Researcher: An aspartate in an Asp-Thr-Gly motif marks this site on a Streptomyces peptidase A2 domain-containing protein.

The target sequence is MVGDRDDPSASRTSPGAARDVPLRVIERDGRTLAFVPVSIEGRGPFSFALDTGASTSVVGEEVADRVGLERTGERRSVSGIIGTGEVPVARVDRWEVGEIRLDPGEVTVIDLGPPRGSRGIQGLLGSDVLSDFGSITVDYDDGTLTLPAT

The starting minibinder, 93 residues long, is DDDDEEYELVSPEVIKSKSLKKLKKIIKKFKKKYDIEEAYAISGNDAILKFFDPKNGQDIYLYLFEDGEYIDKKGKLRTKYSLVIESYKSKNQ

The two are predicted to dock like this:
Amino acid sequence: MVGDRDDPSASRTSPGAARDVPLRVIERDGRTLAFVPVSIEGRGPFSFALDTGASTSVVGEEVADRVGLERTGERRSVSGIIGTGEVPVARVDRWEVGEIRLDPGEVTVIDLGPPRGSRGIQGLLGSDVLSDFGSITVDYDDGTLTLPAT
Amino acid sequence: DDDDEEYELVSPEVIKSKSLKKLKKIIKKFKKKYDIEEAYAISGNDAILKFFDPKNGQDIYLYLFEDGEYIDKKGKLRTKYSLVIESYKSKNQ
Repeated sequence: MVGDRDDPSASRTSPGAARDVPLRVIERDGRTLAFVPVSIEGRGPFSFALDTGASTSVVGEEVADRVGLERTGERRSVSGIIGTGEVPVARVDRWEVGEIRLDPGEVTVIDLGPPRGSRGIQGLLGSDVLSDFGSITVDYDDGTLTLPAT
Repeated sequence: DDDDEEYELVSPEVIKSKSLKKLKKIIKKFKKKYDIEEAYAISGNDAILKFFDPKNGQDIYLYLFEDGEYIDKKGKLRTKYSLVIESYKSKNQ
């Protein structure tokens, strides 16, 4: 008979993992990028960069087309380092960061380049999403983004 | 305002500069040369511009972003920038 000492420890160490999201840290062109897996409409995961400087989250055009995101017909002004432009808006009904469901909402759609290009960015997860969690914790050493439960 | 960097549209190319104005001049040259597809400025602290070169069948992406900081001669914290130029050939070109 095998001892039962491991069962209490195993059950006790599992609950926290549901709130942890794998974080991939990449140094590129002297810049540190943090990527998280985002699934959209049951497809993916896609590599999204965390970008708290983005007030609205972005889905790459190739991703939006692949998953069939519905464009709302709205265009939204986006201001940045090079000036202001207008980009399409799409609706996302079901999406997750890691295994954590995000609220349905609107995203902008921008051609971020080929998915396997040198930047490899398929989307940007912005403050519109991240601020809803209140506090977030990024552990660059362990490669983990920790979000509180909704 | 010197053009101290001559470049050919080869991919990938990274141009680092303390001068955002210099990088914007390079973008303006692309807008003048490749006025086939509209360039669009994008969210956050980053800008992404897309051009198409019909002569060579290439999609050309320009990524402009803040790329670190430095201390100037007066001790003030300043921003550095990078412009990444990537060209991707269309099939059959």

Modeller: Every structure here, and every gain, loss or lack of change, is computed rather than measured. Mutations are always in the binder, and each variant is compared with the parent sequence, the best design so far.

Researcher: What do Leu20Trp in helix 1 and Leu64Trp in strand 5 do?

Modeller: Both leucines rest against target Ile81. Computed binding goes down, and the variant has no reliable placement. The indole rings may be too bulky around that loop.

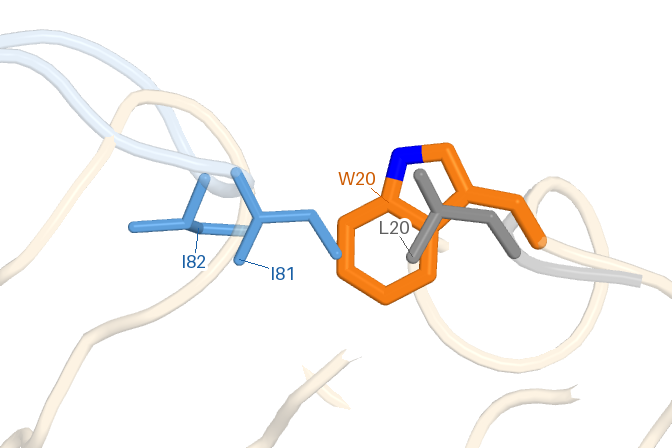
Leu20Trp overlaid on the parent's pose near target Ile81 and Ile82, with the old side chain gray, the new one orange and target residues blue. Throughout, dashed lines are the polar contacts of just the one model drawn; the discussion ignores those that don't recur across predictions.

Researcher: And Ala39Tyr with Ile42Val, in strand 3?

Modeller: Ala39 has no lasting contact, while Ile42 grazes target Val78 and Ile110. The pair is predicted to be beneficial and is kept. Tyr39 lies against target Ile82, Gly83 and Gly85, hydrogen-bonding to the Gly83 backbone, and Val42 settles on target Ile110. Glycines leave backbone accessible, which may suit tyrosine, though either mutation could be responsible.

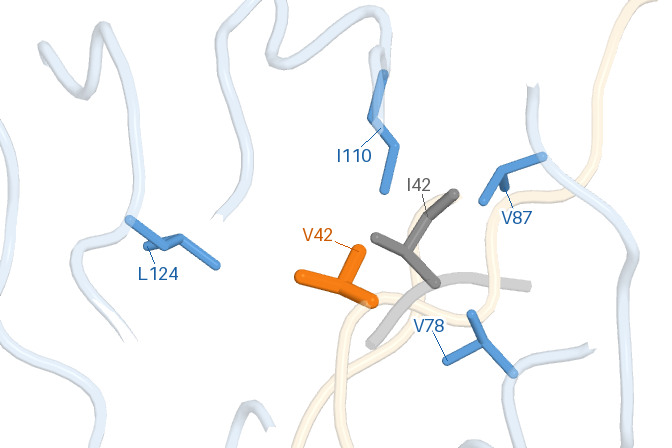
Ile42Val near target Val78, Val87, Ile110 and Leu124.

Researcher: What about Tyr39Trp, Leu64Trp and, in strand 6, Ser82His?

Modeller: Tyr39 and Leu64 hold the target's Ile81 to Gly85 stretch; Ser82 has no regular partner. The predicted effect is negative. No dependable pose emerges, so crowding by the tryptophans is only a guess.

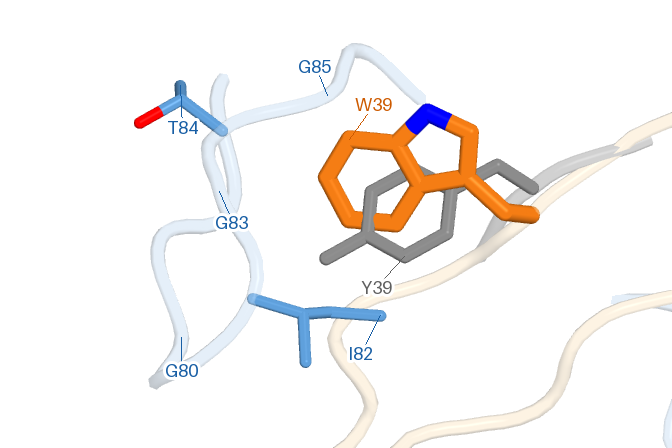
Tyr39Trp beside target Ile82, Gly83 and Gly85.

Researcher: How do Asp46Lys, Phe65Ile and Tyr88Glu fare, across strands 4 to 6?

Modeller: Asp46 pairs with target Arg31 near the like-charged Asp51. Phe65 also meets Arg31, and Tyr88 covers target Pro114 and Gly117. The modelled interface deteriorates. Lys46 forms a salt bridge with Asp51, but Ile65 hardly reaches Arg31 and Glu88 keeps only Pro114. Lost aromatic packing may outweigh the new charge pair.

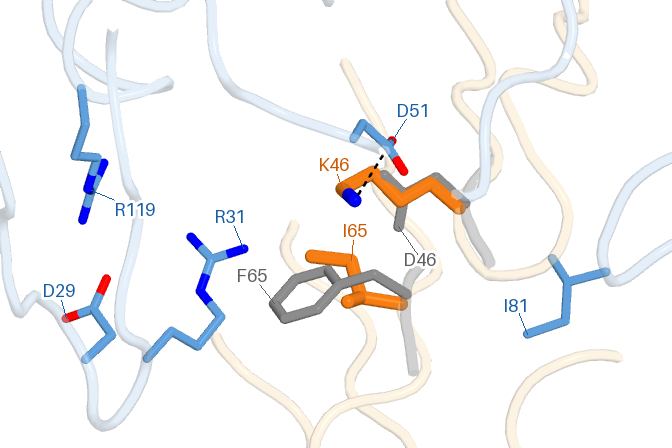
Asp46Lys and Phe65Ile near target Arg31 and Asp51.

Researcher: What happens with Ala47Met in strand 4 and Tyr61Trp in strand 5?

Modeller: Ala47 touches target Ile82. Tyr61 hydrogen-bonds to target Asp111 and lies along Gly113 and Pro114. Computed binding goes down sharply, leaving no credible pose. Either larger side chain might overfill its space.

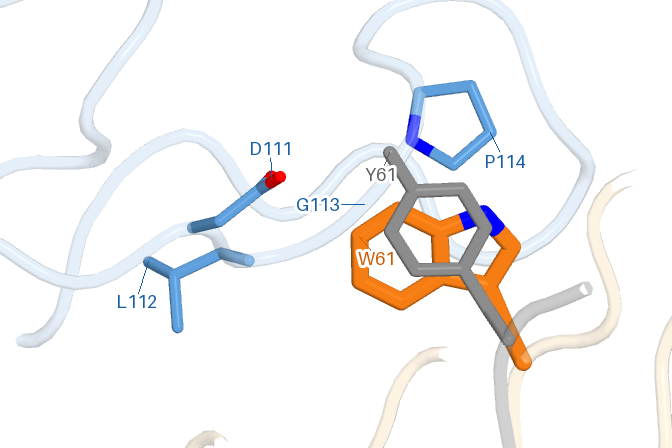
Tyr61Trp beside target Asp111 through Pro114.

Researcher: And Asp1Thr at the N-terminus, with Asp67Pro in strand 5?

Modeller: These aspartates only brush target Arg116 and Gly30, respectively. The variant is predicted to weaken binding. Neither replacement holds a contact. Proline may disturb the strand, and negative charge may be useful near this arginine-bearing surface.

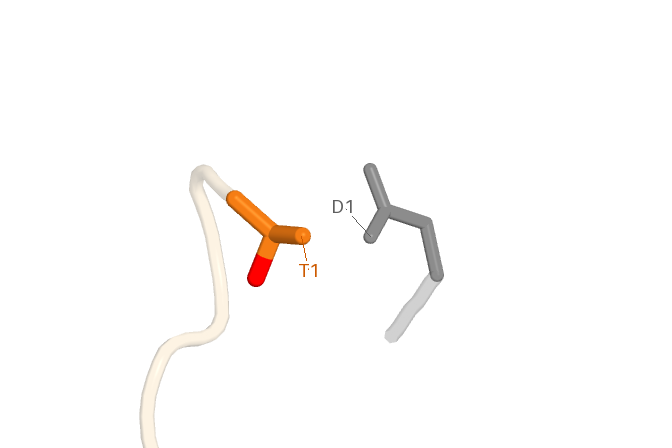
Asp1Thr, with the old binder overlaid on the new pose and no target residue close enough to draw.

Researcher: What of Gly44Ala in a loop, with Ala47Ser and Tyr88Trp?

Modeller: Gly44 skims target Gly53 and Ser79 to Ile81, Ala47 meets target Ile82, and Tyr88 covers target Pro114 and Gly117. The modelled interface improves, so all three enter the parent sequence. On the target, Ala44 makes a backbone-to-backbone hydrogen bond with Gly53, Ser47 bonds to the Ile81 backbone, and Trp88 adds Arg116. Binder Asn45 also bonds to target Asp51. Small residues satisfying backbone groups and a broader ring plausibly share the credit.

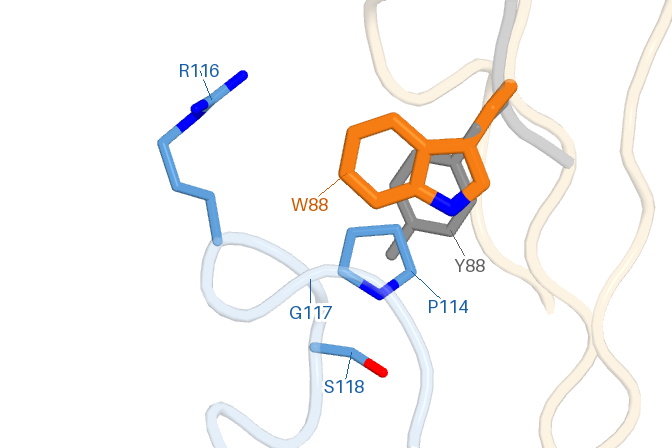
Tyr88Trp against target Pro114, Arg116 and Gly117.

Researcher: Suppose Tyr39Ala, Asp46Phe and Phe65Asp come together?

Modeller: Tyr39 holds target Ile82 and Gly83, Asp46 now pairs with target Arg31 and Arg119, and Phe65 leans on Arg31. The combination is predicted to be neutral, and the parent sequence stays. Ala39 scarcely reaches Ile82, Phe46 lies against Arg119, and Asp65 takes over the salt bridges. Ring and charge roughly trade roles, and new packing elsewhere may offset the lost tyrosine.

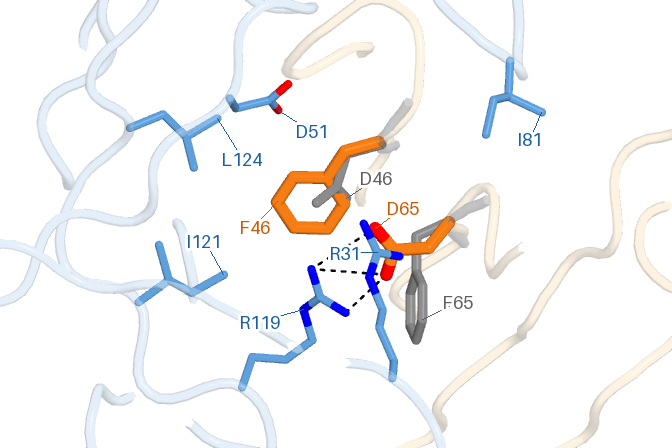
Asp46Phe and Phe65Asp near target Arg31 and Arg119.

Researcher: What about Ala41Leu in strand 3, Phe65Tyr and Val84Ala in strand 6?

Modeller: Ala41 sits on target Val78 and Ser79, Phe65 meets target Arg31, and Val84 grazes target Ser118. This set is predicted to be deleterious. Leu41 adds target Gly80 and Thr84, Tyr65 keeps Arg31, and Ala84 loses touch. Binder Ala44 loses its backbone bond, suggesting that leucine displaces its neighbours.

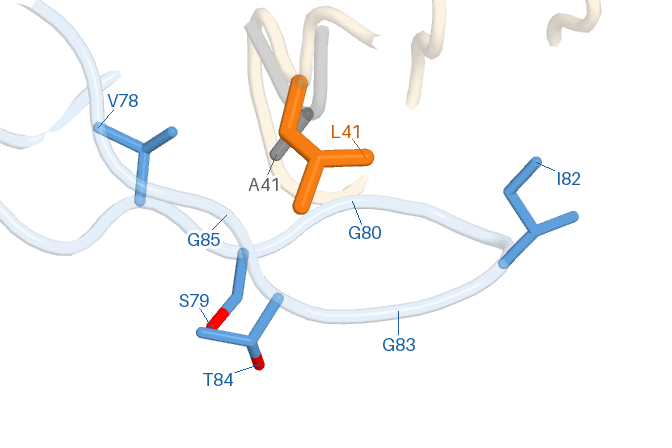
Ala41Leu among target Val78, Ser79, Gly80 and Thr84.

Researcher: And Lys16Asn in strand 2, with Asp46Leu?

Modeller: Lys16 bonds to the backbone of target Asp29, and Asp46 bridges target Arg31 and Arg119. Computed binding goes up, and both are carried forward. Asn16 only brushes Asp29, and Leu46 skims target Gly80 and Ile81, which explains little. The gain may be indirect: binder Tyr63 regains a hydrogen bond to the target's Leu112 backbone, and binder Phe65 reaches target Ile121.

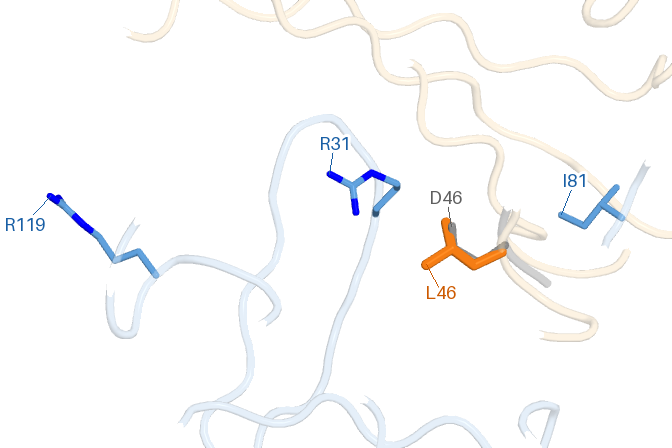
Asp46Leu near target Arg31, Ile81 and Arg119.

Researcher: How do Tyr39His and Ser43Met do, both in strand 3?

Modeller: Tyr39 holds target Ile82 and Gly83; Ser43 hydrogen-bonds to target Asp51 and touches Ala54. The predicted effect is strongly negative. His39 hardly meets Ile82, and Met43 touches Asp51 without bonding. Binder Ala44 and Asn45 lose their hydrogen bonds too, so a long, greasy side chain probably disrupts this polar cluster.

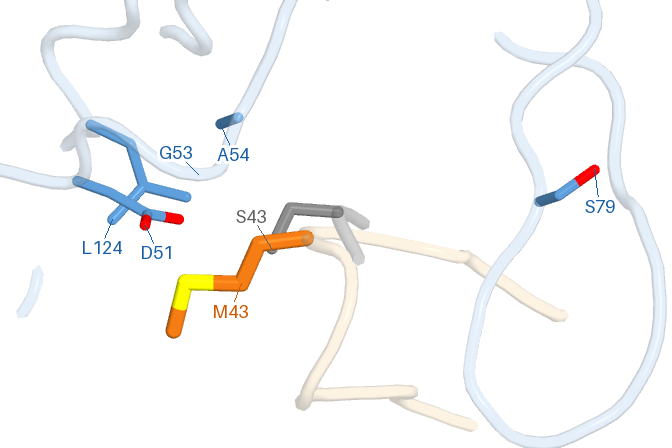
Ser43Met beside target Asp51, Gly53 and Ala54.

Researcher: What follows from Ala41Lys, Tyr61Leu and Trp88Tyr?

Modeller: On the target, Ala41 fits against Val78, Ser79 and Thr84, Tyr61 bonds to Asp111, and Trp88 covers Pro114 and Arg116. The variant is predicted to weaken binding greatly, and its position is uncertain. Lysine may be cramped, and leucine cannot supply tyrosine's hydrogen bond.

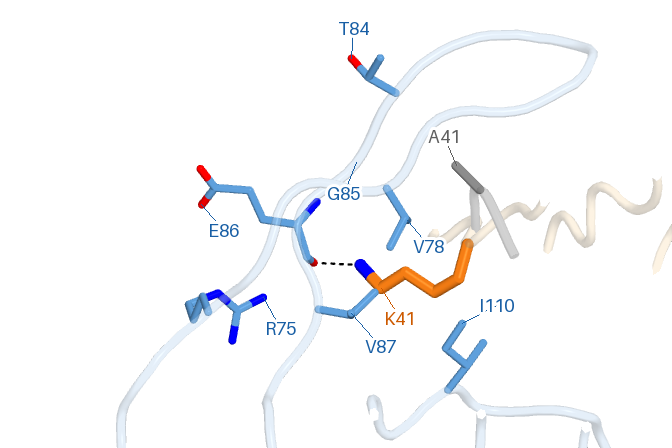
Ala41Lys near target Arg75, Val78 and Thr84.

Researcher: And Ala41Lys with Ser82Thr instead?

Modeller: Ala41 has those same partners, and Ser82 now lightly touches target Arg31. The modelled interface deteriorates severely. Thr82 rests on Arg31, while Lys41 contacts target Ser79 and Gly80, leaving Val78 and Thr84. Binder Ser47 loses its bond to target Ile81. A long, charged side chain seems poorly suited to alanine's niche.

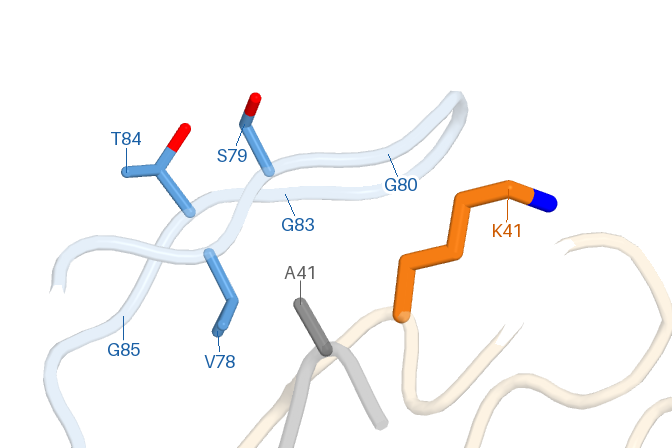
Ala41Lys beside target Val78, Ser79 and Gly80.

Researcher: What about Ser43Pro with Tyr61Ile?

Modeller: The original hydroxyls bond to target Asp51 and Asp111, respectively. Computed binding goes far down, with no trustworthy pose. Neither new side chain can donate a hydrogen bond to a carboxylate, a likely cause, and proline may also distort the strand.

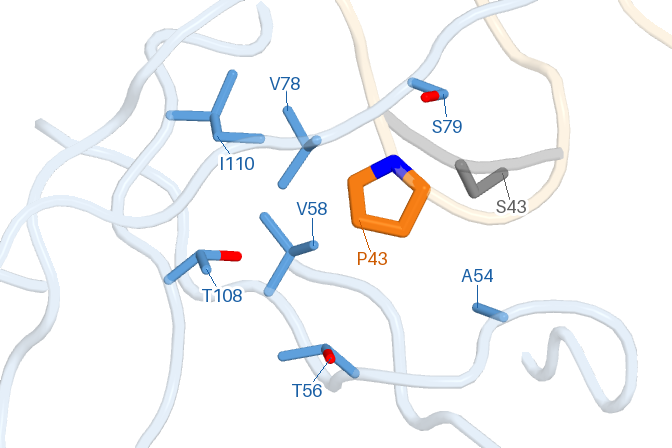
Ser43Pro near target Ala54, Val58 and Val78.

Researcher: And Ser43Leu, Leu64Tyr and Trp88Leu?

Modeller: On the target, Ser43 engages Asp51, Leu64 lies against Ile81 and Ile82, and Trp88 spans Pro114 and Arg116. Together the mutations are predicted to be highly deleterious. Without a settled pose, the lost hydroxyl, added bulk and missing indole all remain suspects.

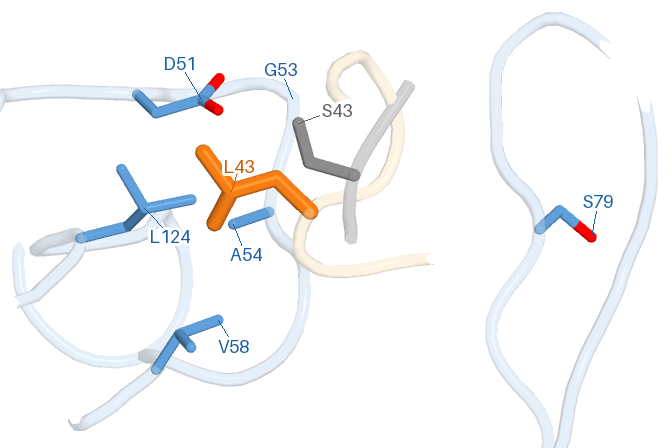
Ser43Leu overlaid on the parent's pose near target Asp51, Gly53 and Ala54.

Researcher: What do Ala44Trp and, in strand 6, Glu86Tyr do?

Modeller: Ala44 shares a backbone bond with target Gly53, and Glu86 pairs with target Arg116. The predicted effect is negative. Trp44 touches Gly53 without that bond, and Tyr86 lies on target Arg116 and Gly117. Packing apparently fails to replace the polar interactions.

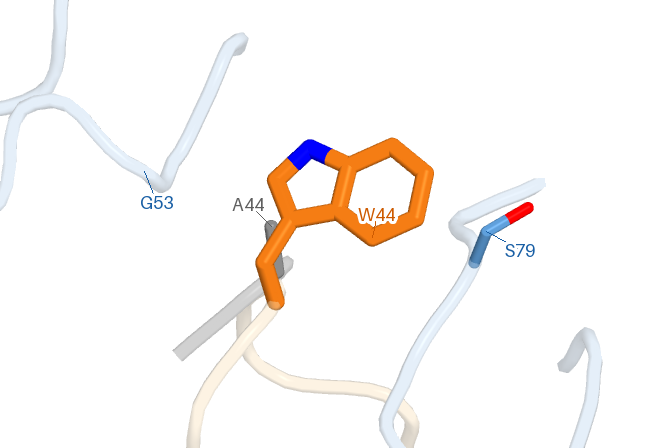
Ala44Trp beside target Gly53 and Ser79.

Researcher: How about Tyr40Lys and Ala41Ser in strand 3?

Modeller: Tyr40 covers target Ile110 and Asp111; Ala41 meets target Val78, Ser79 and Thr84. Computed binding goes down. Ser41 keeps those partners and adds bonds to the backbone of target Gly80 and Gly83. Lys40 touches target Val87 and Ile110 but approaches Arg75, so repulsion or the missing ring may outweigh those bonds.

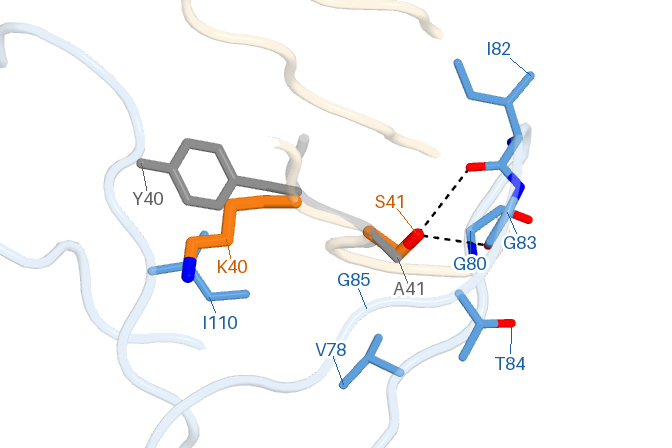
Ala41Ser and Tyr40Lys near target Val78, Gly80, Gly83 and Ile110.

Researcher: And Asn16Lys, with Leu49Phe in strand 4 and Pro54Lys in a loop?

Modeller: Asn16 grazes target Asp29, Leu49 grazes target Ile82, and Pro54 has no stable contact. The variant is predicted to strengthen binding and becomes the parent sequence. Lys16 recovers its bond to the Asp29 backbone and touches target Gly30, Phe49 presses on Ile82, and Lys54 stays unengaged. Longer reach at binder positions 16 and 49 may explain the gain.

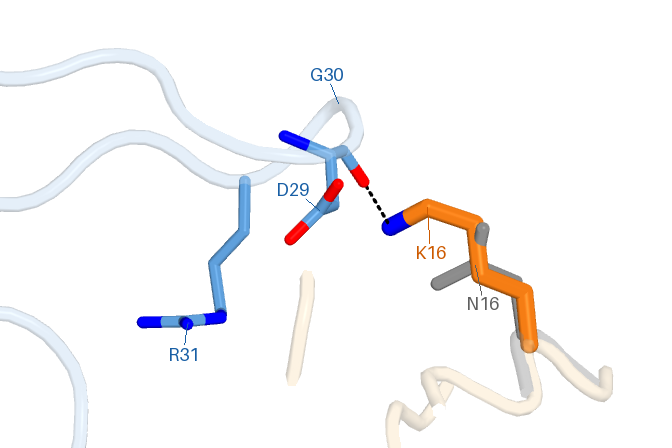
Asn16Lys beside target Asp29, Gly30 and Arg31.

Researcher: Which design is best overall?

Modeller: That one, with predicted binding far above the start. It carries Ala39Tyr, Ile42Val, Gly44Ala, Asp46Leu, Ala47Ser, Leu49Phe, Pro54Lys and Tyr88Trp.

Its sequence is DDDDEEYELVSPEVIKSKSLKKLKKIIKKFKKKYDIEEYYAVSANLSIFKFFDKKNGQDIYLYLFEDGEYIDKKGKLRTKYSLVIESWKSKNQ

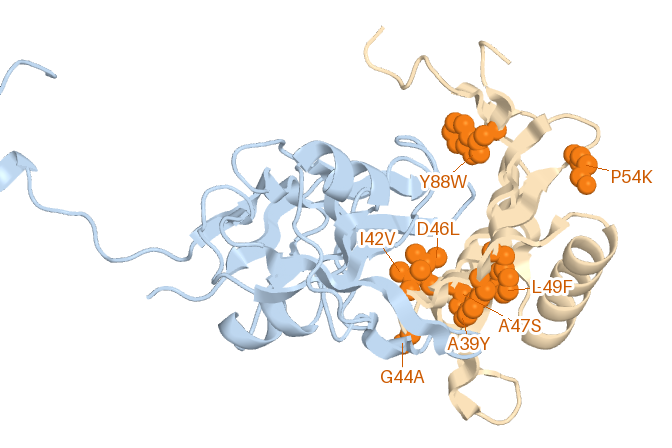
The final complex, with the target pale blue, the binder pale orange and side chains that differ from the start as orange spheres.

Researcher: What does this target want from a binder?

Modeller: The predictions favor small residues in the centre: binder Ser43 and Asn45 bonding to target Asp51, Ala44 against target Gly53, and Ala41 against target Val78. Around target Ile81 and Ile82, they favor hydrophobic cover from binder Leu20, Phe49 and Leu64, with the hydroxyl-bearing Tyr39 and Ser47 bonding to the loop's backbone. Along target Ile110 to Ser118, they favor aromatics, namely binder Tyr40, Tyr61, Tyr63 and Trp88, plus Lys50 opposite target Asp111.

They disfavor bulk at binder positions 41, 43 and 44, large rings at 64, and replacing Tyr61, whereas the salt bridges at 46 appear dispensable. Since the mutations come in groups, each preference for a single position remains an inference.